User: A leucine on one strand of a universal stress protein from Sandaracinus amylolyticus meets an antibody Fv with both its backbone and its side chain. How do mutations in the Fv change the fit?

The target sequence is MYKHILAATDFSDLGDRALQKASELAIRLDAKLTFVHVMVSEESASPMYAQHEVRAHVKRLGERLPQHKDVQVELEVRVGDAPTEILAAAEAHDADLIVIATRGERGFAEWLLGSTAERVVRNARRDVLIVT

The starting Fv is VH: DVQLQESGPSLVKPSQTLSLTCSVTGDSISSGYLSWIRKFPGNRLEYMGYVSQGGSPYYNPSLKSRISITRDTSKNQYYLDLNSVTTEDTATYYCANRTFDYWGQGTLVTVSA VL: DIVLTQSPATLSVTPGNSVSLSCRASQSVYNSLHWYQQKSHESPRLLIKAASSLLSGIPSRFSGSGSGTDFTLSINSVETEDFGMYFCQQSILKPRTFGGGTKLEIK

Predicted structure:
Amino acid sequence: MYKHILAATDFSDLGDRALQKASELAIRLDAKLTFVHVMVSEESASPMYAQHEVRAHVKRLGERLPQHKDVQVELEVRVGDAPTEILAAAEAHDADLIVIATRGERGFAEWLLGSTAERVVRNARRDVLIVT
Amino acid sequence: DVQLQESGPSLVKPSQTLSLTCSVTGDSISSGYLSWIRKFPGNRLEYMGYVSQGGSPYYNPSLKSRISITRDTSKNQYYLDLNSVTTEDTATYYCANRTFDYWGQGTLVTVSA
Amino acid sequence: DIVLTQSPATLSVTPGNSVSLSCRASQSVYNSLHWYQQKSHESPRLLIKAASSLLSGIPSRFSGSGSGTDFTLSINSVETEDFGMYFCQQSILKPRTFGGGTKLEIK
Repeated sequence: MYKHILAATDFSDLGDRALQKASELAIRLDAKLTFVHVMVSEESASPMYAQHEVRAHVKRLGERLPQHKDVQVELEVRVGDAPTEILAAAEAHDADLIVIATRGERGFAEWLLGSTAERVVRNARRDVLIVT
Repeated sequence: DVQLQESGPSLVKPSQTLSLTCSVTGDSISSGYLSWIRKFPGNRLEYMGYVSQGGSPYYNPSLKSRISITRDTSKNQYYLDLNSVTTEDTATYYCANRTFDYWGQGTLVTVSA
Repeated sequence: DIVLTQSPATLSVTPGNSVSLSCRASQSVYNSLHWYQQKSHESPRLLIKAASSLLSGIPSRFSGSGSGTDFTLSINSVETEDFGMYFCQQSILKPRTFGGGTKLEIK
């Protein structure tokens, strides 16, 4: 079925549920798993500061790893516009499934598709699983 | 089942470009993402980089801008170009799939004047 | 880059005895640590993925343990076909890196 699952999180509760769902699927399907976080670009940051931020986010991704011993996992931190970088990561990794959360918008919130999820679904050209 | 085989010159002169081909045969489902790895004299292995099925490369920063990894989907072939070689680039070069459970047999490339 | 340090560099063993090979990472690689065997004139062969998961077709005398920074490959009752090089490799972060290897040789 799926051979490589890519899951992205913004470290919100919903984003972390996307990682959990992706992990469950990867274990059941014996698929490879990549966790991605996209951080904000910092135009004035020194190379040392930027490296520290990337390492901090890598550690945060690692804290969300499944305990299952049979899953191969890779962690990746990207910088830029979230849907753009999620799509680029999926292409670079040949992912056949993208797993992301949706965010509620003000008001009726939790059933509405957030702008990141909408842009990913519209442009992915591969299966996308939206976790609510 | 997947088979990988490296081909190219066994001898390259310093300052030239080392160019290798990895040919992939068998079950195409297991072949998208392809990596290049080299083994130096003394048994040190170095991951060089990959190219995705869609053509997006990743290069080990240790190789800086000297490396290019590309593919030709119509031929199911993957290519490694390493520019400006020195004797330190003498190694056995392997291609491998994403999970490293399929490797080519390797090809020794000697860089010598 | 994540540095993987393997010890010992060379391990001499009489067939029938058991051995353990060590791999230490410079930072946590969680369970994304893999073990390979490479015999003379052959390509690397994946033995164990994700620290402890034995690949199909690999003899059950091979086992892996550890997580985080300290990993062990164990061979229970070494057989003559087991001699060769053993490498660990991490896949948690780019670039993927390999350990320096342990040579397993006949005593």

Expert: All structures and binding effects here are computed predictions, with no measurements behind them. Antibody residues are marked VH or VL and numbered sequentially along each chain; unmarked residues, such as that leucine, Leu75, are the target's. Each mutant is compared with the parent sequence, the best design up to that point.

User: What happens with aspartate in place of VL Ser53 and glycine in place of VL Leu93?

Expert: The serine hydrogen-bonds to Asp70, and the leucine rests against Val58 and Leu75. Predicted affinity falls sharply, and no reliable pose emerges. Charge repulsion and lost hydrophobic contact are both plausible causes.

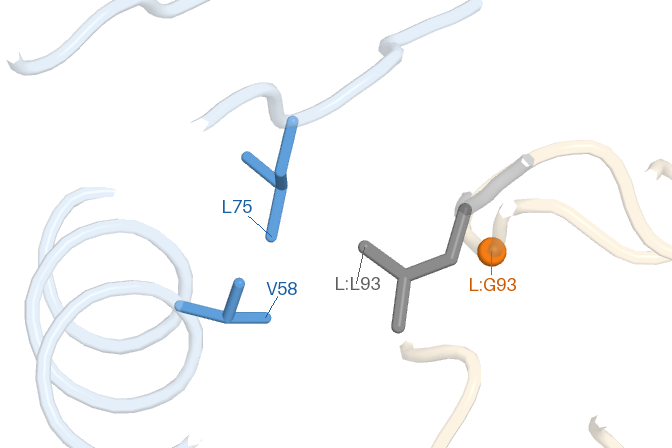
Glycine in place of VL Leu93 is overlaid on the parent pose near Val58 and Leu75, with old side chains gray, new ones orange and target residues blue. Each close-up shows one of several predicted models, with close polar atoms joined by dashes; the discussion ignores those that don't recur across predictions.

User: And valine in place of VH Thr99, with threonine in place of VL Ser32?

Expert: VH Thr99 grazes Lys32, while VL Ser32 hydrogen-bonds to the Val73 backbone. Computed binding goes far down, leaving the pose uncertain. An extra methyl may crowd that bond, or the lost VH hydroxyl may matter.

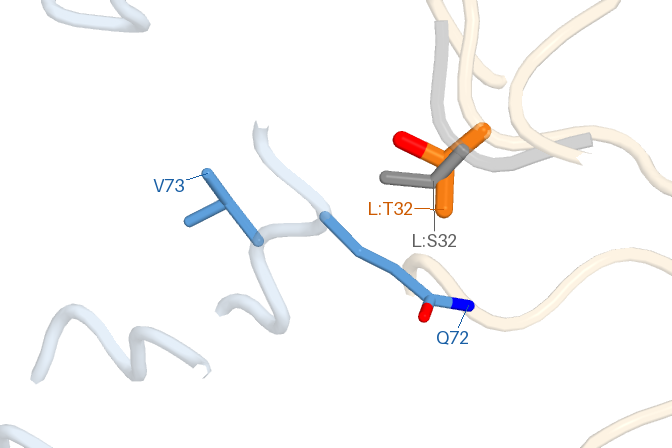
Threonine in place of VL Ser32 is shown with Gln72 and Val73.

User: What about arginine in place of VH Gly54 and leucine in place of VH Ser56?

Expert: The glycine skims Glu91 and Asp94; the serine touches Ala92. Predicted affinity is about unchanged. The arginine forms a salt bridge with Glu91 and the leucine contacts Glu91 and Ala92, but repulsion from nearby Arg126 may cancel the gain.

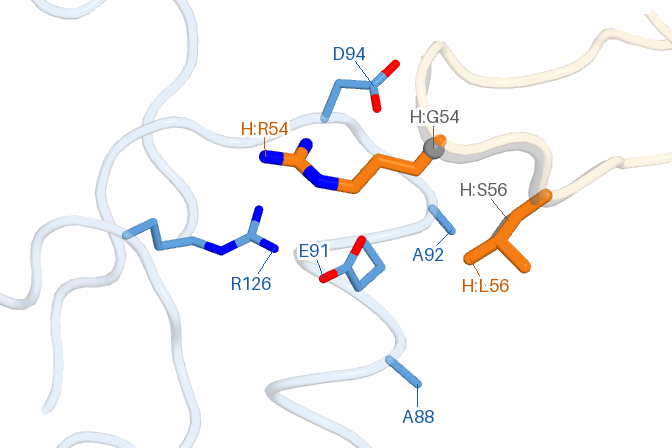
Arginine in place of VH Gly54 and leucine in place of VH Ser56 appear with Ala88, Glu91, Ala92, Asp94 and Arg126.

User: How about lysine in place of VH Tyr50 and glycine in place of VH Ser56?

Expert: The tyrosine brushes Ala92 and His93, and the serine touches Ala92. This mutant is far inferior by the score. The lysine bonds to the Ala92 backbone and VH Tyr33 reaches Asp94, but the glycine makes no lasting contact. VL Lys94 also loses Glu74 and His93, which may outweigh the gains.

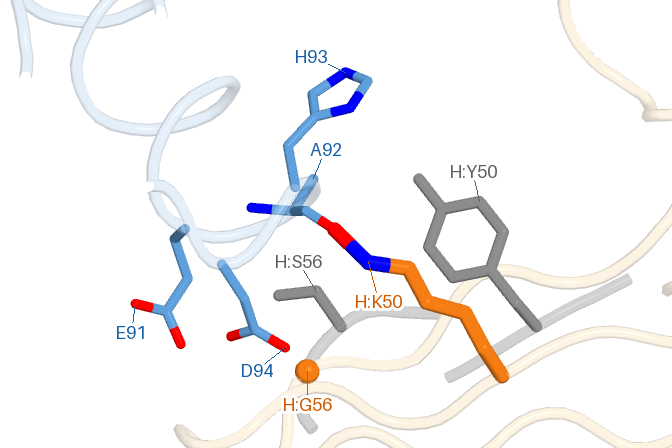
Lysine in place of VH Tyr50 and glycine in place of VH Ser56 appear with Glu91, Ala92, His93 and Asp94.

User: And leucine in place of VH Tyr50, alone?

Expert: It replaces the same light touch on Ala92 and His93, and is expected to hurt badly. No dependable pose results, and such faint contacts don't explain why.

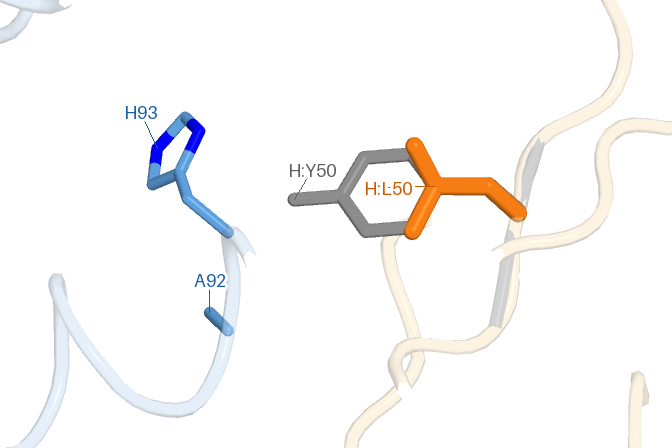
Leucine in place of VH Tyr50 is overlaid on the parent pose near Ala92 and His93.

User: What does aspartate in place of VL Ser91 do?

Expert: The serine lies just within reach of Val73 and Glu74. Predicted affinity decreases steeply, with no trustworthy pose. A carboxylate so near Glu74 is probably repelled.

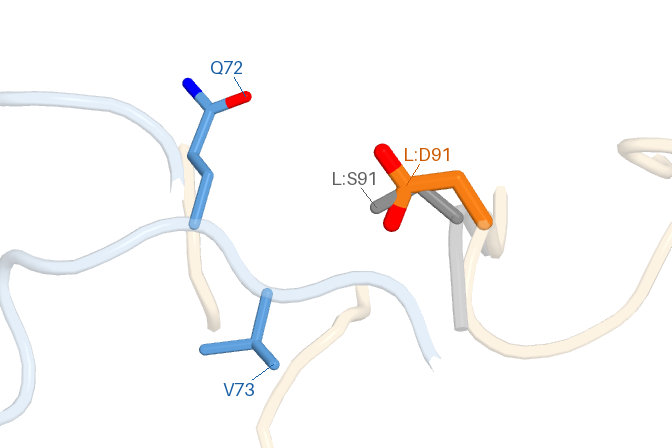
Aspartate in place of VL Ser91 is overlaid on the parent pose near Gln72 and Val73.

User: And proline in place of VL Ile92?

Expert: The isoleucine leans on Leu75, and their backbones share a hydrogen bond. Computed binding goes down heavily, and the pose is unresolved. Proline lacks an amide hydrogen and restricts the loop, so it likely disrupts that pairing.

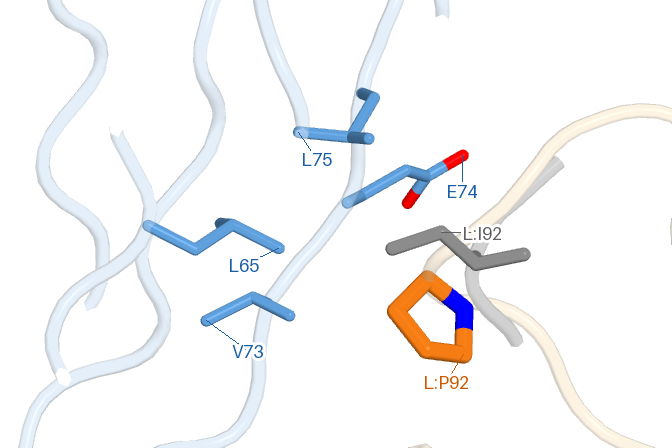
Proline in place of VL Ile92 is shown with Leu65, Val73, Glu74 and Leu75.

User: What of tryptophan in place of VL Tyr30 and leucine in place of VL Ile92?

Expert: The tyrosine covers Gly62 and Leu65, while the isoleucine pairs with Leu75. The mutant is roughly level by the score. Tryptophan lies against Leu65, Pro66 and Val73, and leucine keeps both Leu75 contacts, so similar chemistry seems to do the same job.

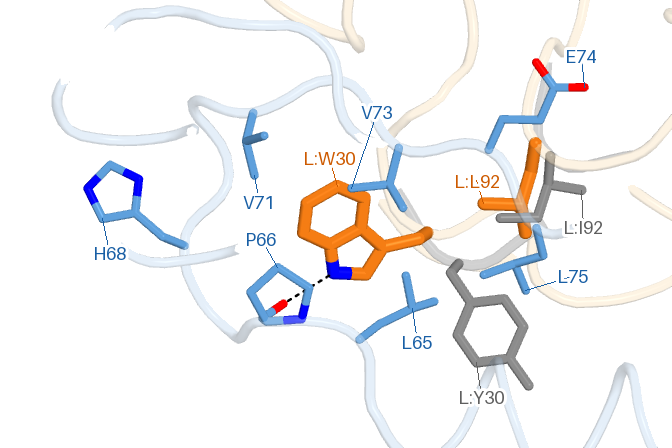
Tryptophan in place of VL Tyr30 and leucine in place of VL Ile92 appear with Leu65, Pro66, His68 and Val71, Val73, Glu74 and Leu75.

User: And proline in place of VH Tyr50, with tyrosine in place of VL Arg96?

Expert: VH Tyr50 brushes Ala92 and His93, and the arginine hardly reaches Glu74. Predicted affinity rises, making this the parent sequence. The proline has no steady contact, but VL Tyr96 hydrogen-bonds to Lys32 and Glu74 and lies against the latter. VH Tyr58 gains bonds to Glu76 and Arg78, while VL Lys94 gives up Glu76 and His93. The new polar network may explain the gain, though neither mutation can be credited alone.

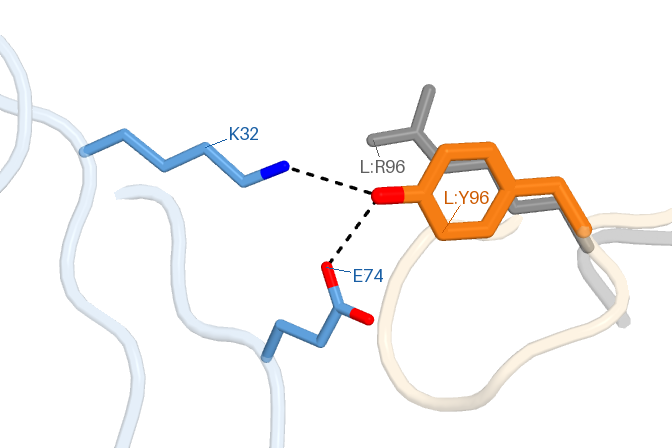
Tyrosine in place of VL Arg96 is shown with Lys32 and Glu74.

User: What about asparagine in place of VL Tyr30?

Expert: That ring sits on Gly62 and Leu65. Predicted affinity falls a long way, without a credible pose. A small polar side chain probably cannot cover this nonpolar patch.

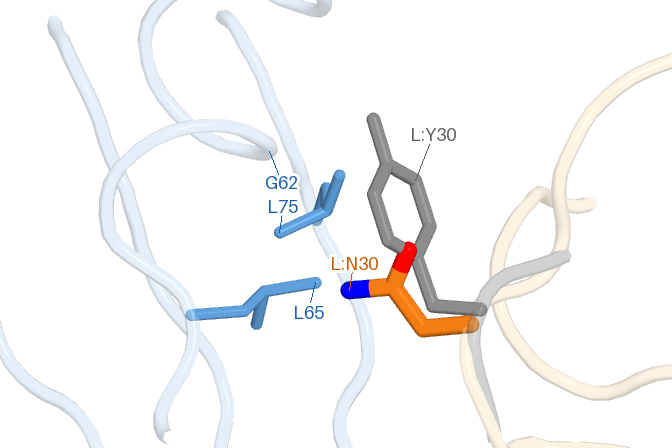
Asparagine in place of VL Tyr30 is overlaid on the parent pose near Gly62, Leu65 and Leu75.

User: And phenylalanine in place of VH Tyr33, with serine in place of VL Lys94?

Expert: The tyrosine rests on His93, and the lysine forms a salt bridge with Glu74. The pair is expected to hurt greatly, and the pose is in doubt. Losing the bridge is a likely cause, though the missing tyrosine hydroxyl could contribute.

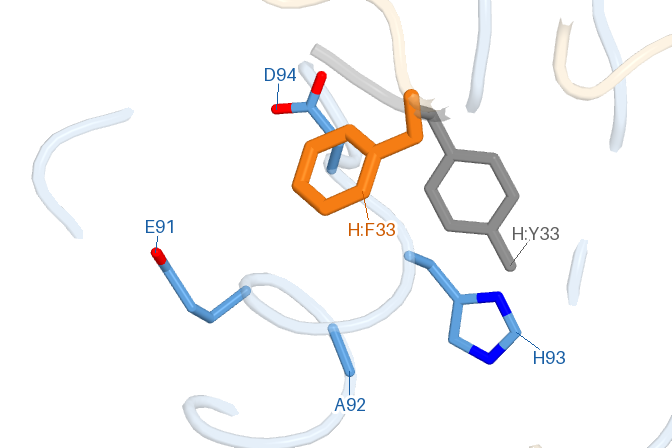
Phenylalanine in place of VH Tyr33 is overlaid on the parent pose near Glu91, Ala92, His93 and Asp94.

User: How does glutamine in place of VL Tyr30 fare?

Expert: Again the ring over Gly62 and Leu65 is removed. The mutant is much inferior by the score and has no reliable pose. Both amides fare poorly while tryptophan is tolerated in its pair, suggesting a need for a broad nonpolar face.

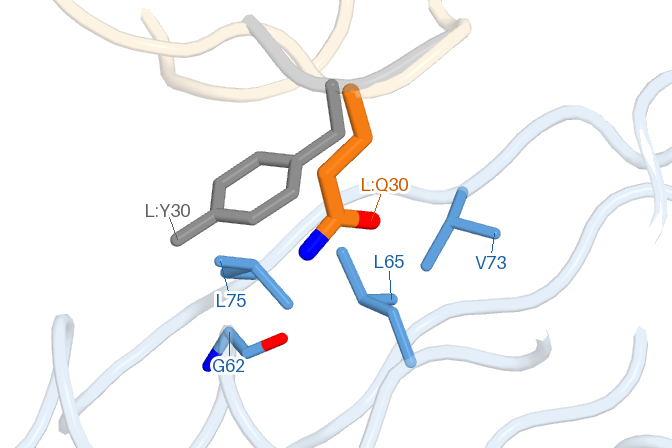
Glutamine in place of VL Tyr30 is overlaid on the parent pose near Gly62, Leu65, Val73 and Leu75.

User: What about aspartate in place of VH Tyr58 and proline in place of VL Ile92?

Expert: The tyrosine hydrogen-bonds to Glu76, Arg78 and His93 and touches Ala92; the isoleucine pairs with Leu75. Predicted affinity decreases sharply, with no settled pose. This proline is already damaging alone, so the aspartate's effect is unknown.

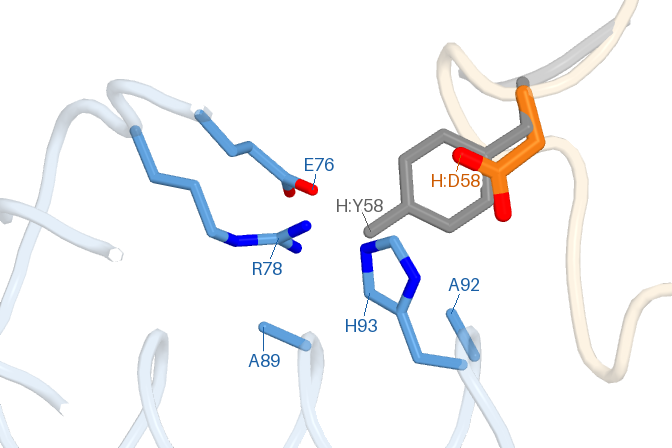
Aspartate in place of VH Tyr58 is overlaid on the parent pose near Glu76, Arg78, Ala89, Ala92 and His93.

User: And tryptophan in place of VL Tyr96?

Expert: The tyrosine bonds to Lys32 and Glu74. Computed binding holds about steady. Tryptophan still bonds to and lies against Glu74, apparently the more important partner, though the Lys32 bond and the salt bridge from VL Lys49 to Asp30 disappear.

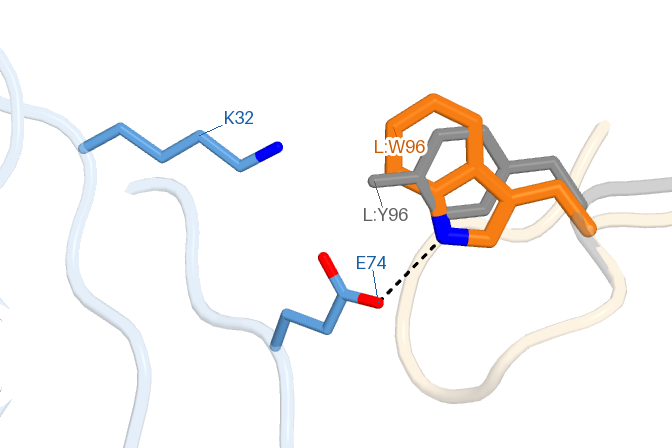
Tryptophan in place of VL Tyr96 is shown with Lys32 and Glu74.

User: What does asparagine in place of VH Thr99 do?

Expert: The threonine now has no persistent target contact. Predicted affinity increases, and this mutant becomes the parent sequence. The asparagine only grazes Lys32 and Gln72; an amide may suit these polar neighbors, but the contacts explain little.

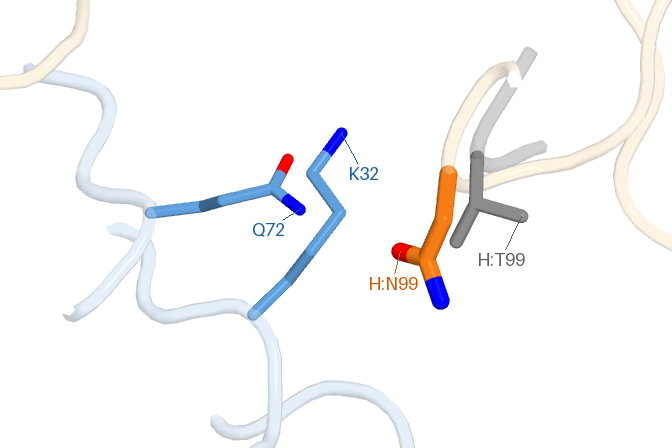
Asparagine in place of VH Thr99 is shown with Lys32 and Gln72.

User: And lysine in place of VL Asn31, with threonine in place of VL Ser91?

Expert: In this parent, the asparagine skims His68 and Lys69, and the serine skims Val73 and Glu74. Computed binding goes up, so both mutations are kept. The lysine forms a salt bridge with Asp70, and VL Ser52 gains a bond there too, while VH Arg98 loses one to the Asp94 backbone. The threonine's contacts stay faint. Charge pairing is the likelier cause, but it is not isolated.

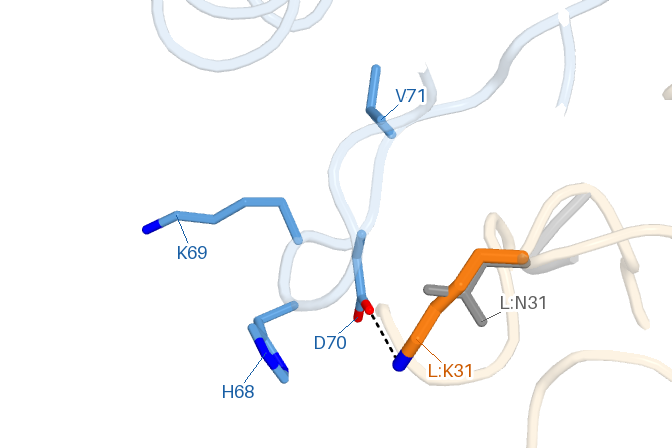
Lysine in place of VL Asn31 is shown with His68, Lys69, Asp70 and Val71.

User: Which design is best overall, and what does this target want?

Expert: That last mutant is best, far superior to the start by the score and with a confidently predicted interface. It carries VH Pro50 and Asn99 with VL Lys31, Thr91 and Tyr96.

Its sequence is VH: DVQLQESGPSLVKPSQTLSLTCSVTGDSISSGYLSWIRKFPGNRLEYMGPVSQGGSPYYNPSLKSRISITRDTSKNQYYLDLNSVTTEDTATYYCANRNFDYWGQGTLVTVSA VL: DIVLTQSPATLSVTPGNSVSLSCRASQSVYKSLHWYQQKSHESPRLLIKAASSLLSGIPSRFSGSGSGTDFTLSINSVETEDFGMYFCQQTILKPYTFGGGTKLEIK

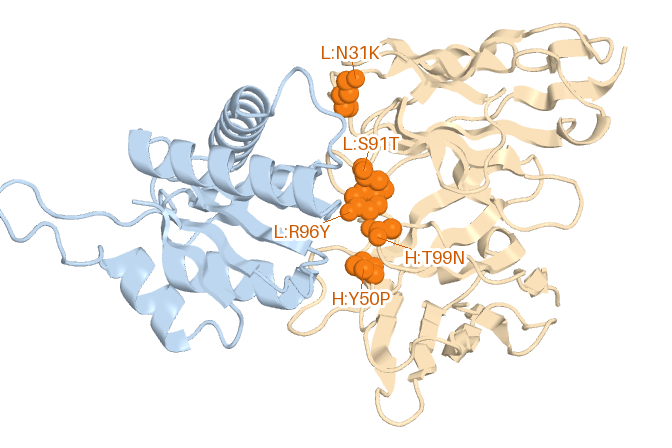
The final complex shows the target in pale blue, the binder in pale orange and side chains that differ from the start as orange spheres.

The predictions favor a binder that grips the strand from Val73 to Leu75 by its backbone, through VL Ser32 and an isoleucine or leucine at VL 92. Beside it, they favor nonpolar cover: an aromatic ring at VL 30 over Leu65, and VL Leu93 against Val58 and Leu75.

The acidic residues take positive charges and hydrogen-bond donors. Asp70 pairs with VL Lys31, Ser52 and Ser53, and Glu74 with VL Lys94 and a tyrosine or tryptophan at VL 96. In the final model, VH Tyr58 spans Glu76, Arg78 and His93, VH Arg98 holds His4 and Asp94, and VH Asn99 rests against Lys32.

The predictions argue against proline at VL 92, amides at VL 30, aspartate at VL 91 and leucine at VH 50. With less certainty, since the mutations come in pairs, they also disfavor an acid facing Asp70 and shortening VL Leu93 or VL Lys94.